# Computed substitutions at the interface of an antibody Fv and a Selenoprotein W-related protein

## Starting design

The target is the Selenoprotein W-related protein from Undibacterium; the sequence used may be one domain of it. The binder is an antibody Fv, a VH domain paired with a VL domain. Every structure and every binding outcome below was computed, and no laboratory measurement of affinity supports them.

Target sequence: MISNINIGGSAITAESVAHAHAVTITYCRPCGFAASAINTAAALRMQLGLDADLISSKSGKFEVSVNGRAVAKKSGYGFPEEWQIVDAVAAALEIA

Starting binder sequence: VH: QVQLQESGPGLVAPSQSLSITCTVSGFSLTVRIVNWVRQPPGKGLEWLGMIVLGGETQYNSALKSRLSISKDNSKSQVFLKMNSLHTDDTARYYCARLPPSGFGYWGQGTTLTVSS VL: DIVLTQSPASLSASVGETVTITCRASGNVNKYLAWYQQKQGKSPQLLVYYASKSVDGVPSRFSGSGSGTQYSLKINSLQPDDFGSYYCQHTNSFPYTFGGGTKLEIK

Predicted structure:
């Protein structure tokens, strides 16, 4: 989702107005979760054709969101399996 | 409901080119991958390639030099082109949404016969 | 390329029997494996994906299992309508590949 708006000008670049779903992976970099985040992003690209935004944080979090809503996250029981994350993102896209 | 429908030329001479159109309904090409698969008579299934949401493509490496996949999101159409046809390209050609992104929706397929 | 080897290539069984078809991958496919049924003259129909996840509208007598490089499709209580060809397929990496198929014939 990219637009270039020229206030006072005559041109607006509209070719980037494809409404892609916003998929984010928020992860705790100091916790060592970068590998999980990278592998998750690769799986979403391979299986769903999506480019996820990786957002580092210090909060102990590992969370995958679609359009701002969390669909998968690390819990006290550990990380979800990769296919479960793919499935959750796919399900959210059918609803959204 | 999700539907995919292929249309193609039916019969083509060797060394010519194939062009098949997949028309989709019930979903947007901006949110789903579309795959091309073929099946020669009496034989198994062969993946040809795909086009992702943003228009990037992946191809079966054995056929890559002869394949081109493109789409027109506004027309809900995906295009398969194959150059330098051989008689062993005779097959039923499908467009499909494959799992996990597509829940296994297939078109009915269109038959291509490559013969003089 | 990941090669999917299906076994057996053909199988005859009686109505009411339970059959198992296997799919061995030449490399890990991480449960990104699907099973299809194809009846003669028809498009493939999805039976199972993610190795074991059921598909709405598919009879529960079809079940999948496996992980890594070894996967199976089990058909309990075989019915006359179950004859046809069965294919496994993976999406773990490019290219996507299909198994060679298993023809299921009813005795």
């Amino acid at each position: 989702m990219i637009s270039n708006i020229n206030i006072g000008g005559s041109a607006i670049t509209a070719e980037s107005v494809a409404h892609a779903h916003a998929v984010t992976i928020t992860y705790c970099r100091p916790c060592g979760f970068a590998a999980s985040a990278i592998n998750t992003a690769a799986a979403l690209r391979m299986q769903l054709g999506l480019d996820a935004d990786l957002i580092s944080s210090k909060s102990g979090k590992f969370e995958v969101s679609v359009n701002g809503r969390a669909v998968a996250k690390k819990s006290g029981y550990g990380f979800p399996e990769e296919w479960q994350i793919v499935d959750a993102v796919a399900a959210a896209l059918e609803i959204a | 409901q999700v539907q995919l429908q292929e249309s193609g030329p039916g019969l083509v001479a060797p060394s010519q080119s194939l062009s098949i159109t997949c028309t989709v309904s019930g979903f947007s090409l901006t949110v789903r991958i579309v795959n091309w698969v073929r099946q020669p008579p009496g034989k198994g299934l062969e993946w040809l390639g795909m086009i992702v949401l943003g228009g990037e493509t992946q191809y079966n490496s054995a056929l890559k030099s002869r394949l081109s996949i493109s789409k027109d999101n506004s027309k809900s159409q995906v295009f398969l082109k194959m150059n330098s046809l051989h008689t062993d390209d005779t097959a039923r050609y499908y467009c499909a949404r494959l799992p996990p992104s597509g829940f296994g929706y297939w078109g009915q397929g269109t038959t291509l016969t490559v013969s003089s | 390329d990941i090669v999917l080897t299906q076994s057996p290539a053909s199988l005859s069984a009686s109505v009411g029997e339970t059959v198992t078809i296997t799919c061995r991958a030449s490399g890990n496919v991480n449960k990104y494996l699907a099973w299809y049924q194809q009846k003669q003259g028809k498009s493939p129909q999805l039976l199972v994906y993610y190795a074991s996840k059921s598909v709405d509208g598919v009879p529960s007598r079809f079940s999948g299992s496996g992980s890594g490089t070894q996967y199976s499709l089990k058909i309990n209580s075989l019915q006359p309508d179950d004859f046809g060809s069965y294919y496994c397929q993976h999406t773990n990496s490019f290219p996507y590949t299909f198994g060679g198929g298993t023809k299921l014939e009813i005795k």

Residues are numbered sequentially along each chain, not by an antibody numbering scheme.

In the starting model, the binder sat across two helical stretches of the target, one containing R45 to L48 and the other running from E82 to E94, and reached the loop residues G49 and L50. VH supplied much of the charge pairing: R32 and R97 formed salt bridges with target E94, and E56 formed one with target R45. Its apolar contacts came from V31 against H21, I33 against L48, L53 against G49 and L50, and P100 against Q47 and V86. On the VL side, Y32 lay against Q47, W83 and V86 and hydrogen-bonded to E82. Y50 covered W83, V86 and D87, K53 paired with D87, T91 hydrogen-bonded to Q47, and F94 and Y96 both met M46.

## Round 1: VH P100S + VL K31L + VL T91I

It was through VH P100S, VL K31L and VL T91I together that the binder was modified, and its predicted affinity for the target fell sharply. P100, in CDR-H3, had rested against target Q47 and V86. K31, in CDR-L1, had only grazed E81 and W83, while T91, in CDR-L3, had held Q47 through hydrogen bonds from both its backbone and its side chain. The model gave no dependable placement for the variant, so its new contacts cannot be read. One likely contributor is that isoleucine has no side-chain hydroxyl with which to replace threonine's bond, but the three substitutions were not separated. The starting design was kept.

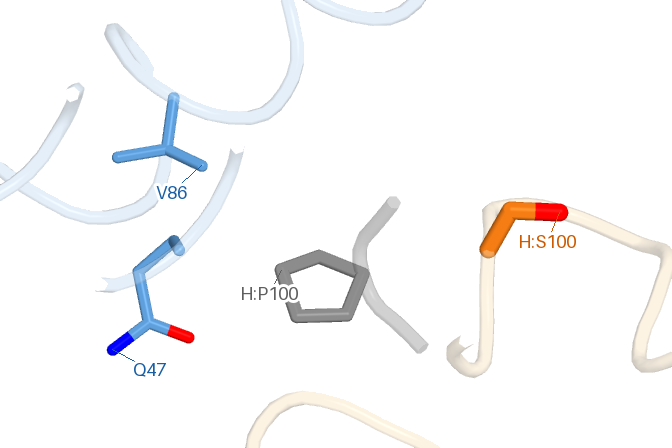
VH P100S beside target residues Q47 and V86, with the old side chain in gray, the new one in orange and the target in blue; the variant is laid onto the earlier design's pose. The close-ups each come from a single predicted structure, whose polar contacts are dashed; a bond that most other predictions lack is treated as absent in the text.

## Round 2: VL Y32M

In silico, the VL Y32M variant's affinity declined steeply relative to the best design so far. Y32, in CDR-L1, had combined two roles: its ring lay against target Q47, W83 and V86, and its side chain hydrogen-bonded to E82. No reliable pose emerged for the methionine version. Methionine is apolar and flexible but has neither an aromatic ring nor a hydroxyl, so it probably could not fill both roles. Tyrosine stayed at this position.

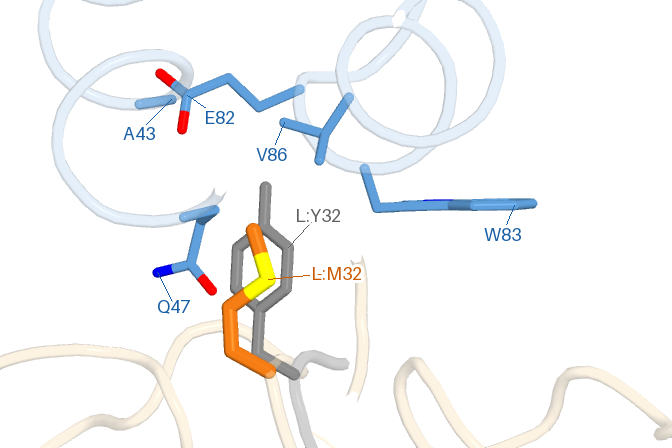
VL Y32M beside target residues A43, Q47, E82, W83 and V86.

## Round 3: VH L53I

For the binder in complex with the target, VH L53I was predicted to be a strongly affinity-reducing change. L53, in CDR-H2, had pressed against G49 and L50 in the target loop. Isoleucine is equally greasy and the same size, but it branches closer to the backbone, and this difference in shape may have mattered. The variant's placement was too uncertain to show which contacts survived. Leucine was retained.

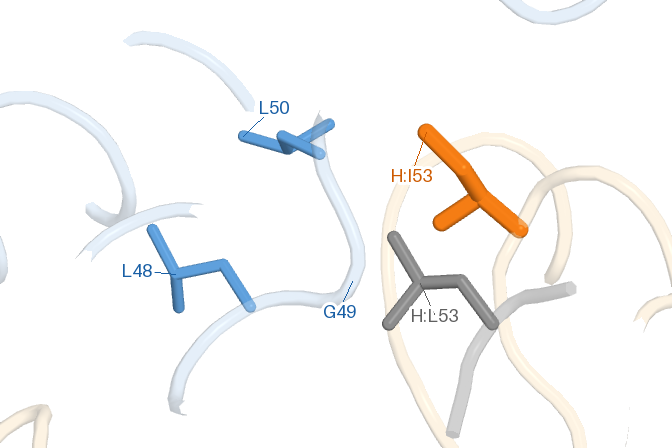
VH L53I beside target residues L48, G49 and L50.

## Round 4: VH I33V

The variant evaluated here carried VH I33V, and it was predicted to bind more strongly than the best design so far. I33, in CDR-H1, had packed against target L48; the shorter valine only skimmed L48 and G49. The whole pose shifted, however. V31 of VH now met L93, V52 met G49, and L53 gained a backbone-to-backbone hydrogen bond with G49. In exchange, VL Y32 lost its packing on W83, and VL Y50 lost its contacts with D87. The smaller side chain may have let the VH loops settle closer to the target, an inference from the new contacts around G49. I33V became part of the best design and was carried into the following round.

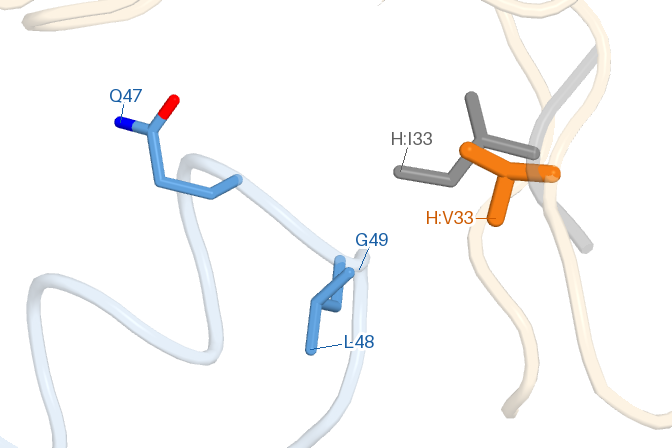
VH I33V beside target residues Q47, L48 and G49.

## Round 5: VL Y49P + VL N92Q + VL Y96F

On this prediction, VL Y49P, N92Q and Y96F together would make binding no different. Y49, a framework residue, had hydrogen-bonded to target D87, and proline made no steady contact there. N92 had lightly touched M46, and glutamine did the same while also reaching Q47. Y96 had hydrogen-bonded to the backbone of M46; phenylalanine, lacking the hydroxyl, packed against M46 instead. The pose moved again: VL K31 gained a salt bridge with E81 and packing on W83, and VL Y32 packed against E82, while the recently formed VH contacts with L93 and G49 from V31, V52 and the L53 backbone disappeared. Gains and losses may have offset each other. The best design so far was left unchanged.

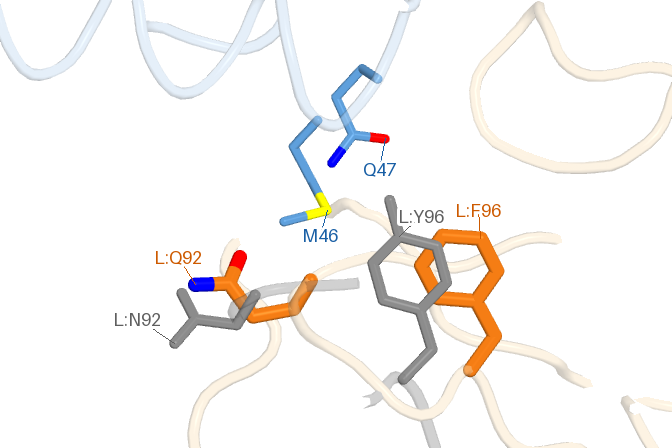
VL Y96F and N92Q beside target residues M46 and Q47.

## Round 6: VH L53R

It was through VH L53R that the binder was modified, and its affinity for the target was predicted to fall. L53 had packed against G49 and L50 and shared a backbone hydrogen bond with G49. Arginine kept only the contact with L50. As the pose shifted, VL Y32 and Y50 recovered contacts with W83, V86 and the backbone of D87, but VH V31 lost L93, VL Y49 lost D87 and VL K53 lost W83. Arginine brought a long, charged side chain to an apolar contact, and the model showed no acidic partner for it, which probably counted against it. The substitution was not kept.

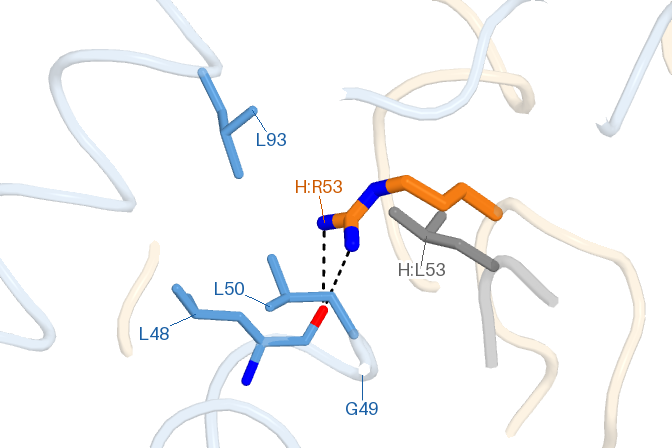
VH L53R beside target residues L48, G49, L50 and L93, with the old binder laid onto the new pose.

## Round 7: VH L53F

In silico, the VH L53F variant's affinity declined greatly relative to the best design so far. Phenylalanine still lay against target L50, but the packing on G49 and the backbone hydrogen bond with G49 were both gone. The pose also shifted so that VH E56 came close to target D51, setting two negative charges near each other. That repulsion is a plausible part of the loss. L53 remained in place.

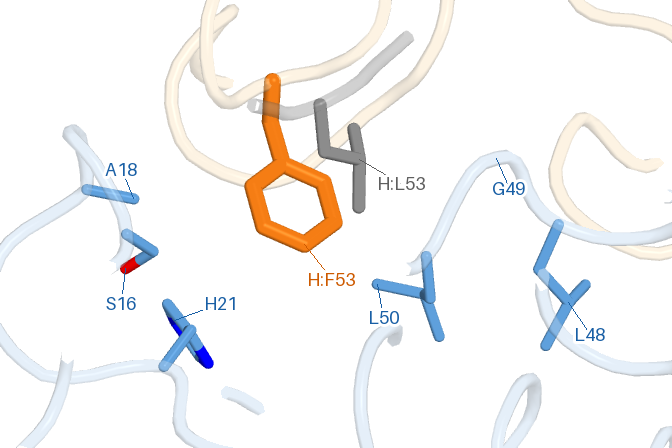
VH L53F beside target residues S16, A18, H21, L48, G49 and L50.

## Round 8: VH T30L + VH R97K + VL Y49H

For the binder in complex with the target, VH T30L, VH R97K and VL Y49H together were predicted to be a strongly affinity-reducing change. T30, in CDR-H1, had brushed H21, and leucine brushed A20 as well. In CDR-H3, lysine preserved the salt bridge that R97 had made with E94. Histidine at VL 49 lost tyrosine's hydrogen bond to D87 and kept only a slight contact. Elsewhere, VH L53 no longer packed on G49. These modest changes do not account for so large a drop, and the three substitutions cannot be told apart. None was adopted.

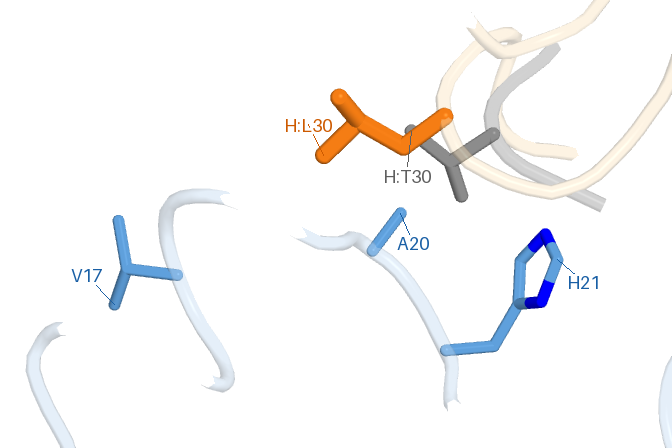
VH T30L beside target residues V17, A20 and H21.

## Round 9: VH S101A + VL F94W + VL Y96W

The variant evaluated here carried VH S101A, VL F94W and VL Y96W, and it was predicted to bind more strongly than the best design so far. S101, in CDR-H3, had used its backbone to hydrogen-bond to target D87; alanine gave that up for light contact with L48, D87 and A90. In CDR-L3, F94 had packed on M46 alone, whereas tryptophan covered both M46 and R45. Y96 had hydrogen-bonded to the backbone of M46, and tryptophan there made only slight contact with M46 and Q47. The clearest gain was the broader aromatic surface at VL 94, which may have helped, though the credit cannot be divided among the three. All three joined I33V in the best design so far.

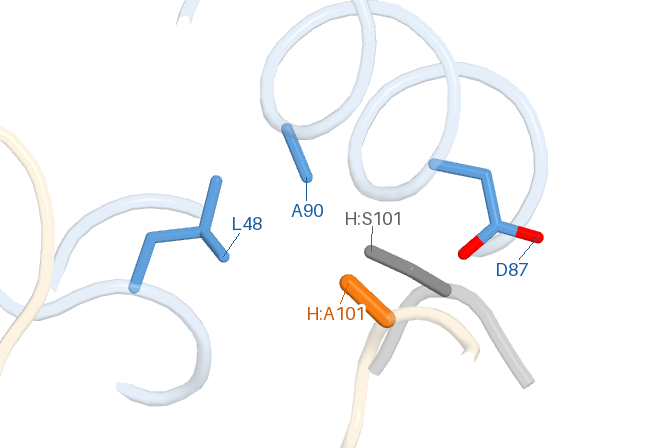
VH S101A beside target residues L48, D87 and A90.

## Round 10: VH V31A + VH G102L + VL Y50E

On this prediction, VH V31A, VH G102L and VL Y50E together would make binding much weaker. V31 had packed against target L93, G102 had lightly touched D87, and VL Y50 had lain against W83. The variant had no trustworthy pose, so the fate of these contacts is unknown. Glutamate at VL 50 would have replaced an aromatic ring with a negative charge on a side of the target that already carries E82 and D87, a likely but unisolated liability. All three positions kept their earlier residues.

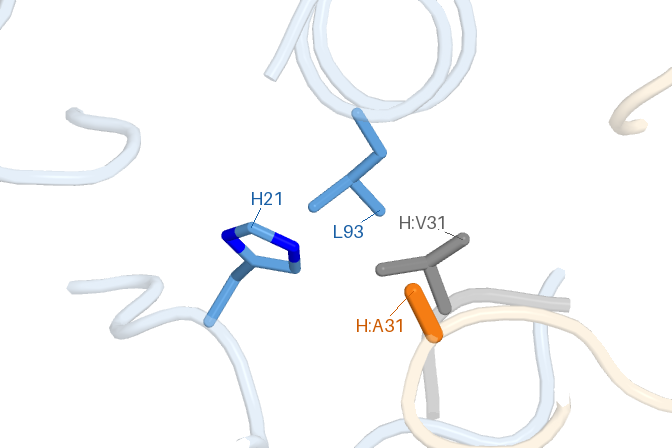
VH V31A beside target residues H21 and L93, with the variant laid onto the earlier design's pose.

## Round 11: VH L53I

It was through VH L53I, now tested on the updated design, that the binder was modified, and its predicted affinity for the target fell sharply. This time the contacts could be read. Isoleucine still packed on target L50 but lost leucine's packing on G49 and the backbone hydrogen bond with G49. Since the two residues are equally apolar, the difference probably lay in side-chain shape rather than greasiness. Leucine stayed.

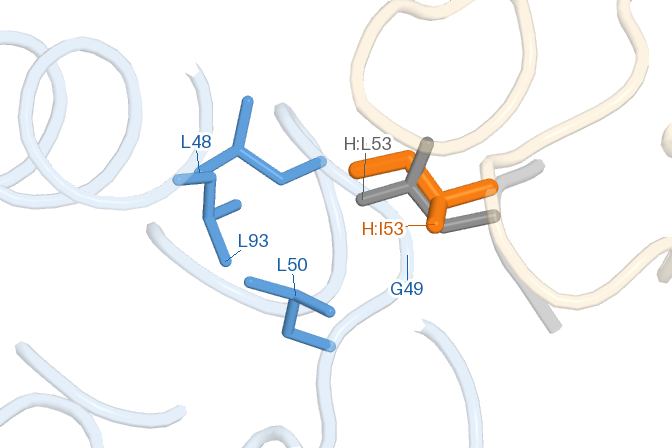
VH L53I beside target residues L48, G49, L50 and L93.

## Round 12: VH L53F + VH P100V + VL Y50I

In silico, the affinity of the variant with VH L53F, VH P100V and VL Y50I declined greatly relative to the best design so far. Phenylalanine packed on G49 and L50 but lacked the backbone hydrogen bond with G49. Valine at VH 100 met L48 instead of Q47, and isoleucine at VL 50 still covered W83. VH V31 exchanged L93 for A20, VH A101 and F103 gained contacts with A90 and E94, and VL W94 lost R45. Contacts were traded more than lost, so they do not explain the size of the decline. The best design so far stood.

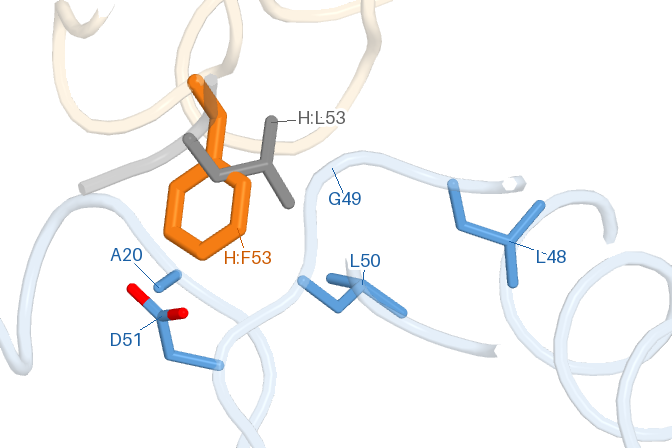
VH L53F beside target residues A20, L48, G49, L50 and D51.

## Round 13: VH R32Q + VH E56R + VL W96F

For the binder in complex with the target, VH R32Q, VH E56R and VL W96F together were predicted to be a strongly affinity-reducing change. R32 had formed a salt bridge with target E94, which glutamine reduced to a hydrogen bond. E56 had paired with R45; arginine instead sat near R45 with the same charge, though it found a new salt bridge with D51. Phenylalanine at VL 96 kept a slight contact with M46. The pose shifted, bringing VH V33 and A101 onto L48 but costing L53 its contacts with G49 and VL Y49 its bond to D87. Repulsion between the new arginine and R45 probably contributed, although no substitution was isolated. None was carried forward.

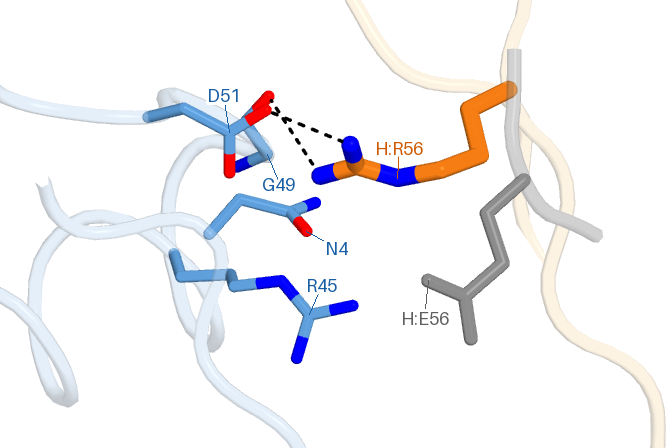
VH E56R beside target residues N4, R45, G49 and D51.

## Round 14: VH P99Q

The variant evaluated here carried VH P99Q, and it was predicted to bind about as strongly as the best design so far. P99, in CDR-H3, had made no steady contact with the target, while glutamine lightly touched Q47, I95 and A96. The pose moved: VH L98 gained Q47 and L48, and P100 exchanged Q47 for L48. Against this, VH R97 lost its salt bridge with E94 and VL Y49 its hydrogen bond to D87. New apolar contacts may have balanced the lost polar ones. Proline was kept.

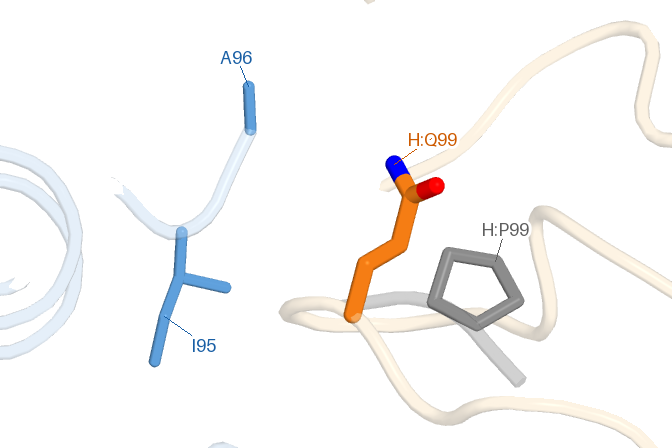
VH P99Q beside target residues I95 and A96, with the old binder laid onto the new pose.

## Round 15: VH V33L + VH A101G + VL W94F

On this prediction, VH V33L, VH A101G and VL W94F together would make binding weaker. Leucine at VH 33 packed on L48 and G49, where valine had only skimmed them. Glycine at VH 101 restored a backbone hydrogen bond to D87. Phenylalanine at VL 94 kept M46 but lost R45. Two positions therefore gained contact while the prediction worsened. The smaller aromatic surface at VL 94 is one possible reason, but the set does not isolate it. The earlier residues were retained.

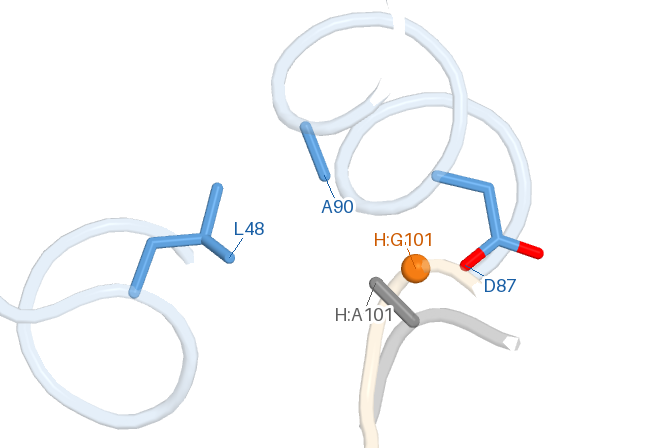
VH A101G beside target residues L48, D87 and A90.

## Round 16: VH R32Y + VH P100H + VL W96V

It was through VH R32Y, VH P100H and VL W96V together that the binder was modified, and its predicted affinity for the target fell sharply. Tyrosine replaced R32's salt bridge to E94 with a hydrogen bond. Histidine at VH 100 packed on L48 rather than Q47, and valine at VL 96 made no steady contact. With the shift in pose, V33 rather than V52 of VH packed on G49. Losing a positive charge opposite E94 probably hurt, though its share is unknown. The best design so far was unchanged.

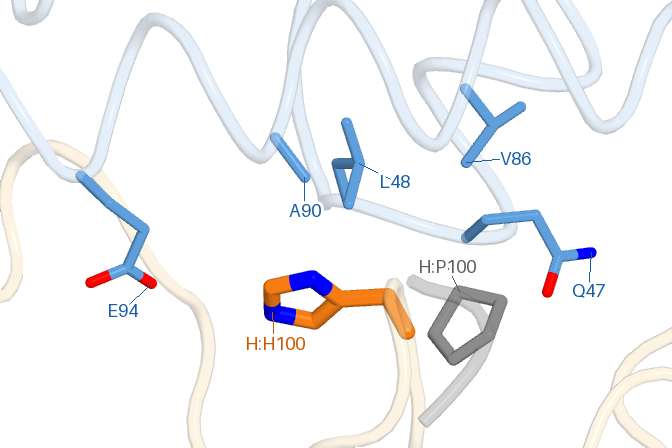
VH P100H beside target residues Q47, L48, V86, A90 and E94.

## Round 17: VH L53T + VH E56Y + VL W94F

In silico, the affinity of the variant with VH L53T, VH E56Y and VL W94F declined greatly relative to the best design so far. Threonine kept the backbone hydrogen bond with G49, added one from its side chain to the G49 backbone, and still met L50, but it no longer packed on G49. Tyrosine at VH 56 lay against R45 without a salt bridge, and phenylalanine at VL 94 lost R45. VH V33 gained packing on G49. The loss of E56's negative charge opposite R45 is a reasonable partial explanation, again not isolated. None of the three was adopted.

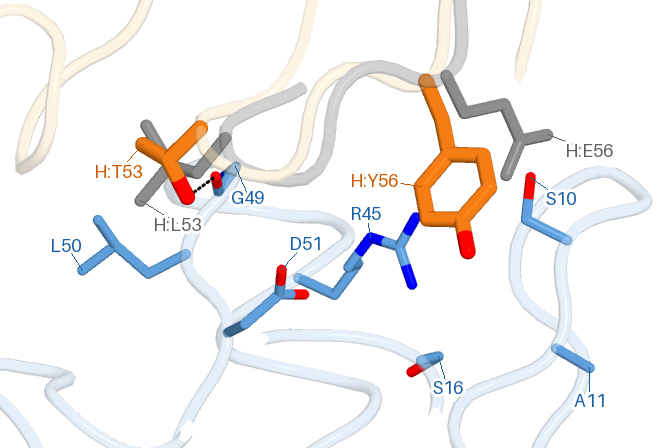
VH L53T and E56Y beside target residues S10, A11, S16, R45, G49, L50 and D51, with the old binder laid onto the new pose.

## Final design

The overall best was the design reached in round 9, which carried VH I33V + S101A and VL F94W + Y96W. It was predicted to bind far more strongly than the starting design, and its modelled interface was held with moderate confidence.

Final binder sequence: VH: QVQLQESGPGLVAPSQSLSITCTVSGFSLTVRVVNWVRQPPGKGLEWLGMIVLGGETQYNSALKSRLSISKDNSKSQVFLKMNSLHTDDTARYYCARLPPAGFGYWGQGTTLTVSS VL: DIVLTQSPASLSASVGETVTITCRASGNVNKYLAWYQQKQGKSPQLLVYYASKSVDGVPSRFSGSGSGTQYSLKINSLQPDDFGSYYCQHTNSWPWTFGGGTKLEIK

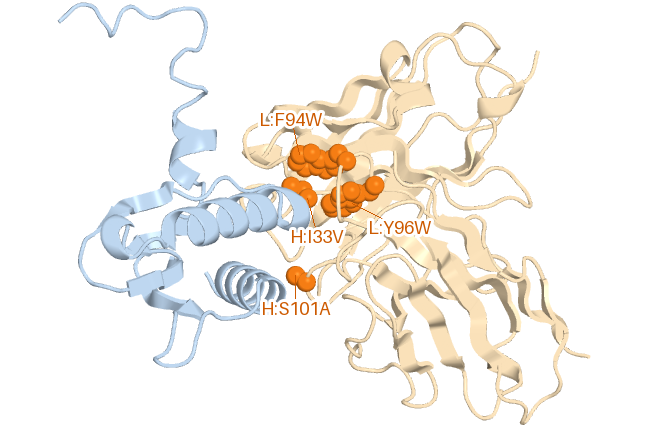
The whole final complex, with the target in pale blue, the binder in pale orange and the side chains that differ from the start shown as orange spheres.

## What this target wants from a binder

The predictions favor leucine at VH 53, set against target G49 and L50. Isoleucine, phenylalanine and arginine each lowered predicted affinity when tried alone, and threonine did so in company. No single contact explains all of these results, so the safest reading is that the site is selective for leucine's shape and apolar character together.

They also favor tyrosine at VL 32, where an aromatic ring meets Q47 and a hydroxyl can serve E82; methionine alone was costly. At VH 33, valine was preferred to isoleucine in a direct test, and leucine fared poorly within a set, so more packing there was not better.

Charge should complement the target: a positive residue at VH 32 facing E94, and a negative one at VH 56 facing R45. Replacements at both positions fell in every set that contained them, but always alongside other changes. The salt bridge from VH R97 to E94 looks less decisive, since one variant lost it with little predicted change.

A broad aromatic residue at VL 94, over R45 and M46, is supported by three sets but never in isolation. Proline at VH 100 and tyrosine at VL 50 are likewise best left alone, on grouped evidence only. VH 99 appears tolerant of glutamine, and the VL Y49 bond to D87 appears dispensable in some settings. What the predictions advise against is altering the leucine at VH 53, placing like charge beside R45, and judging a substitution by its number of contacts alone.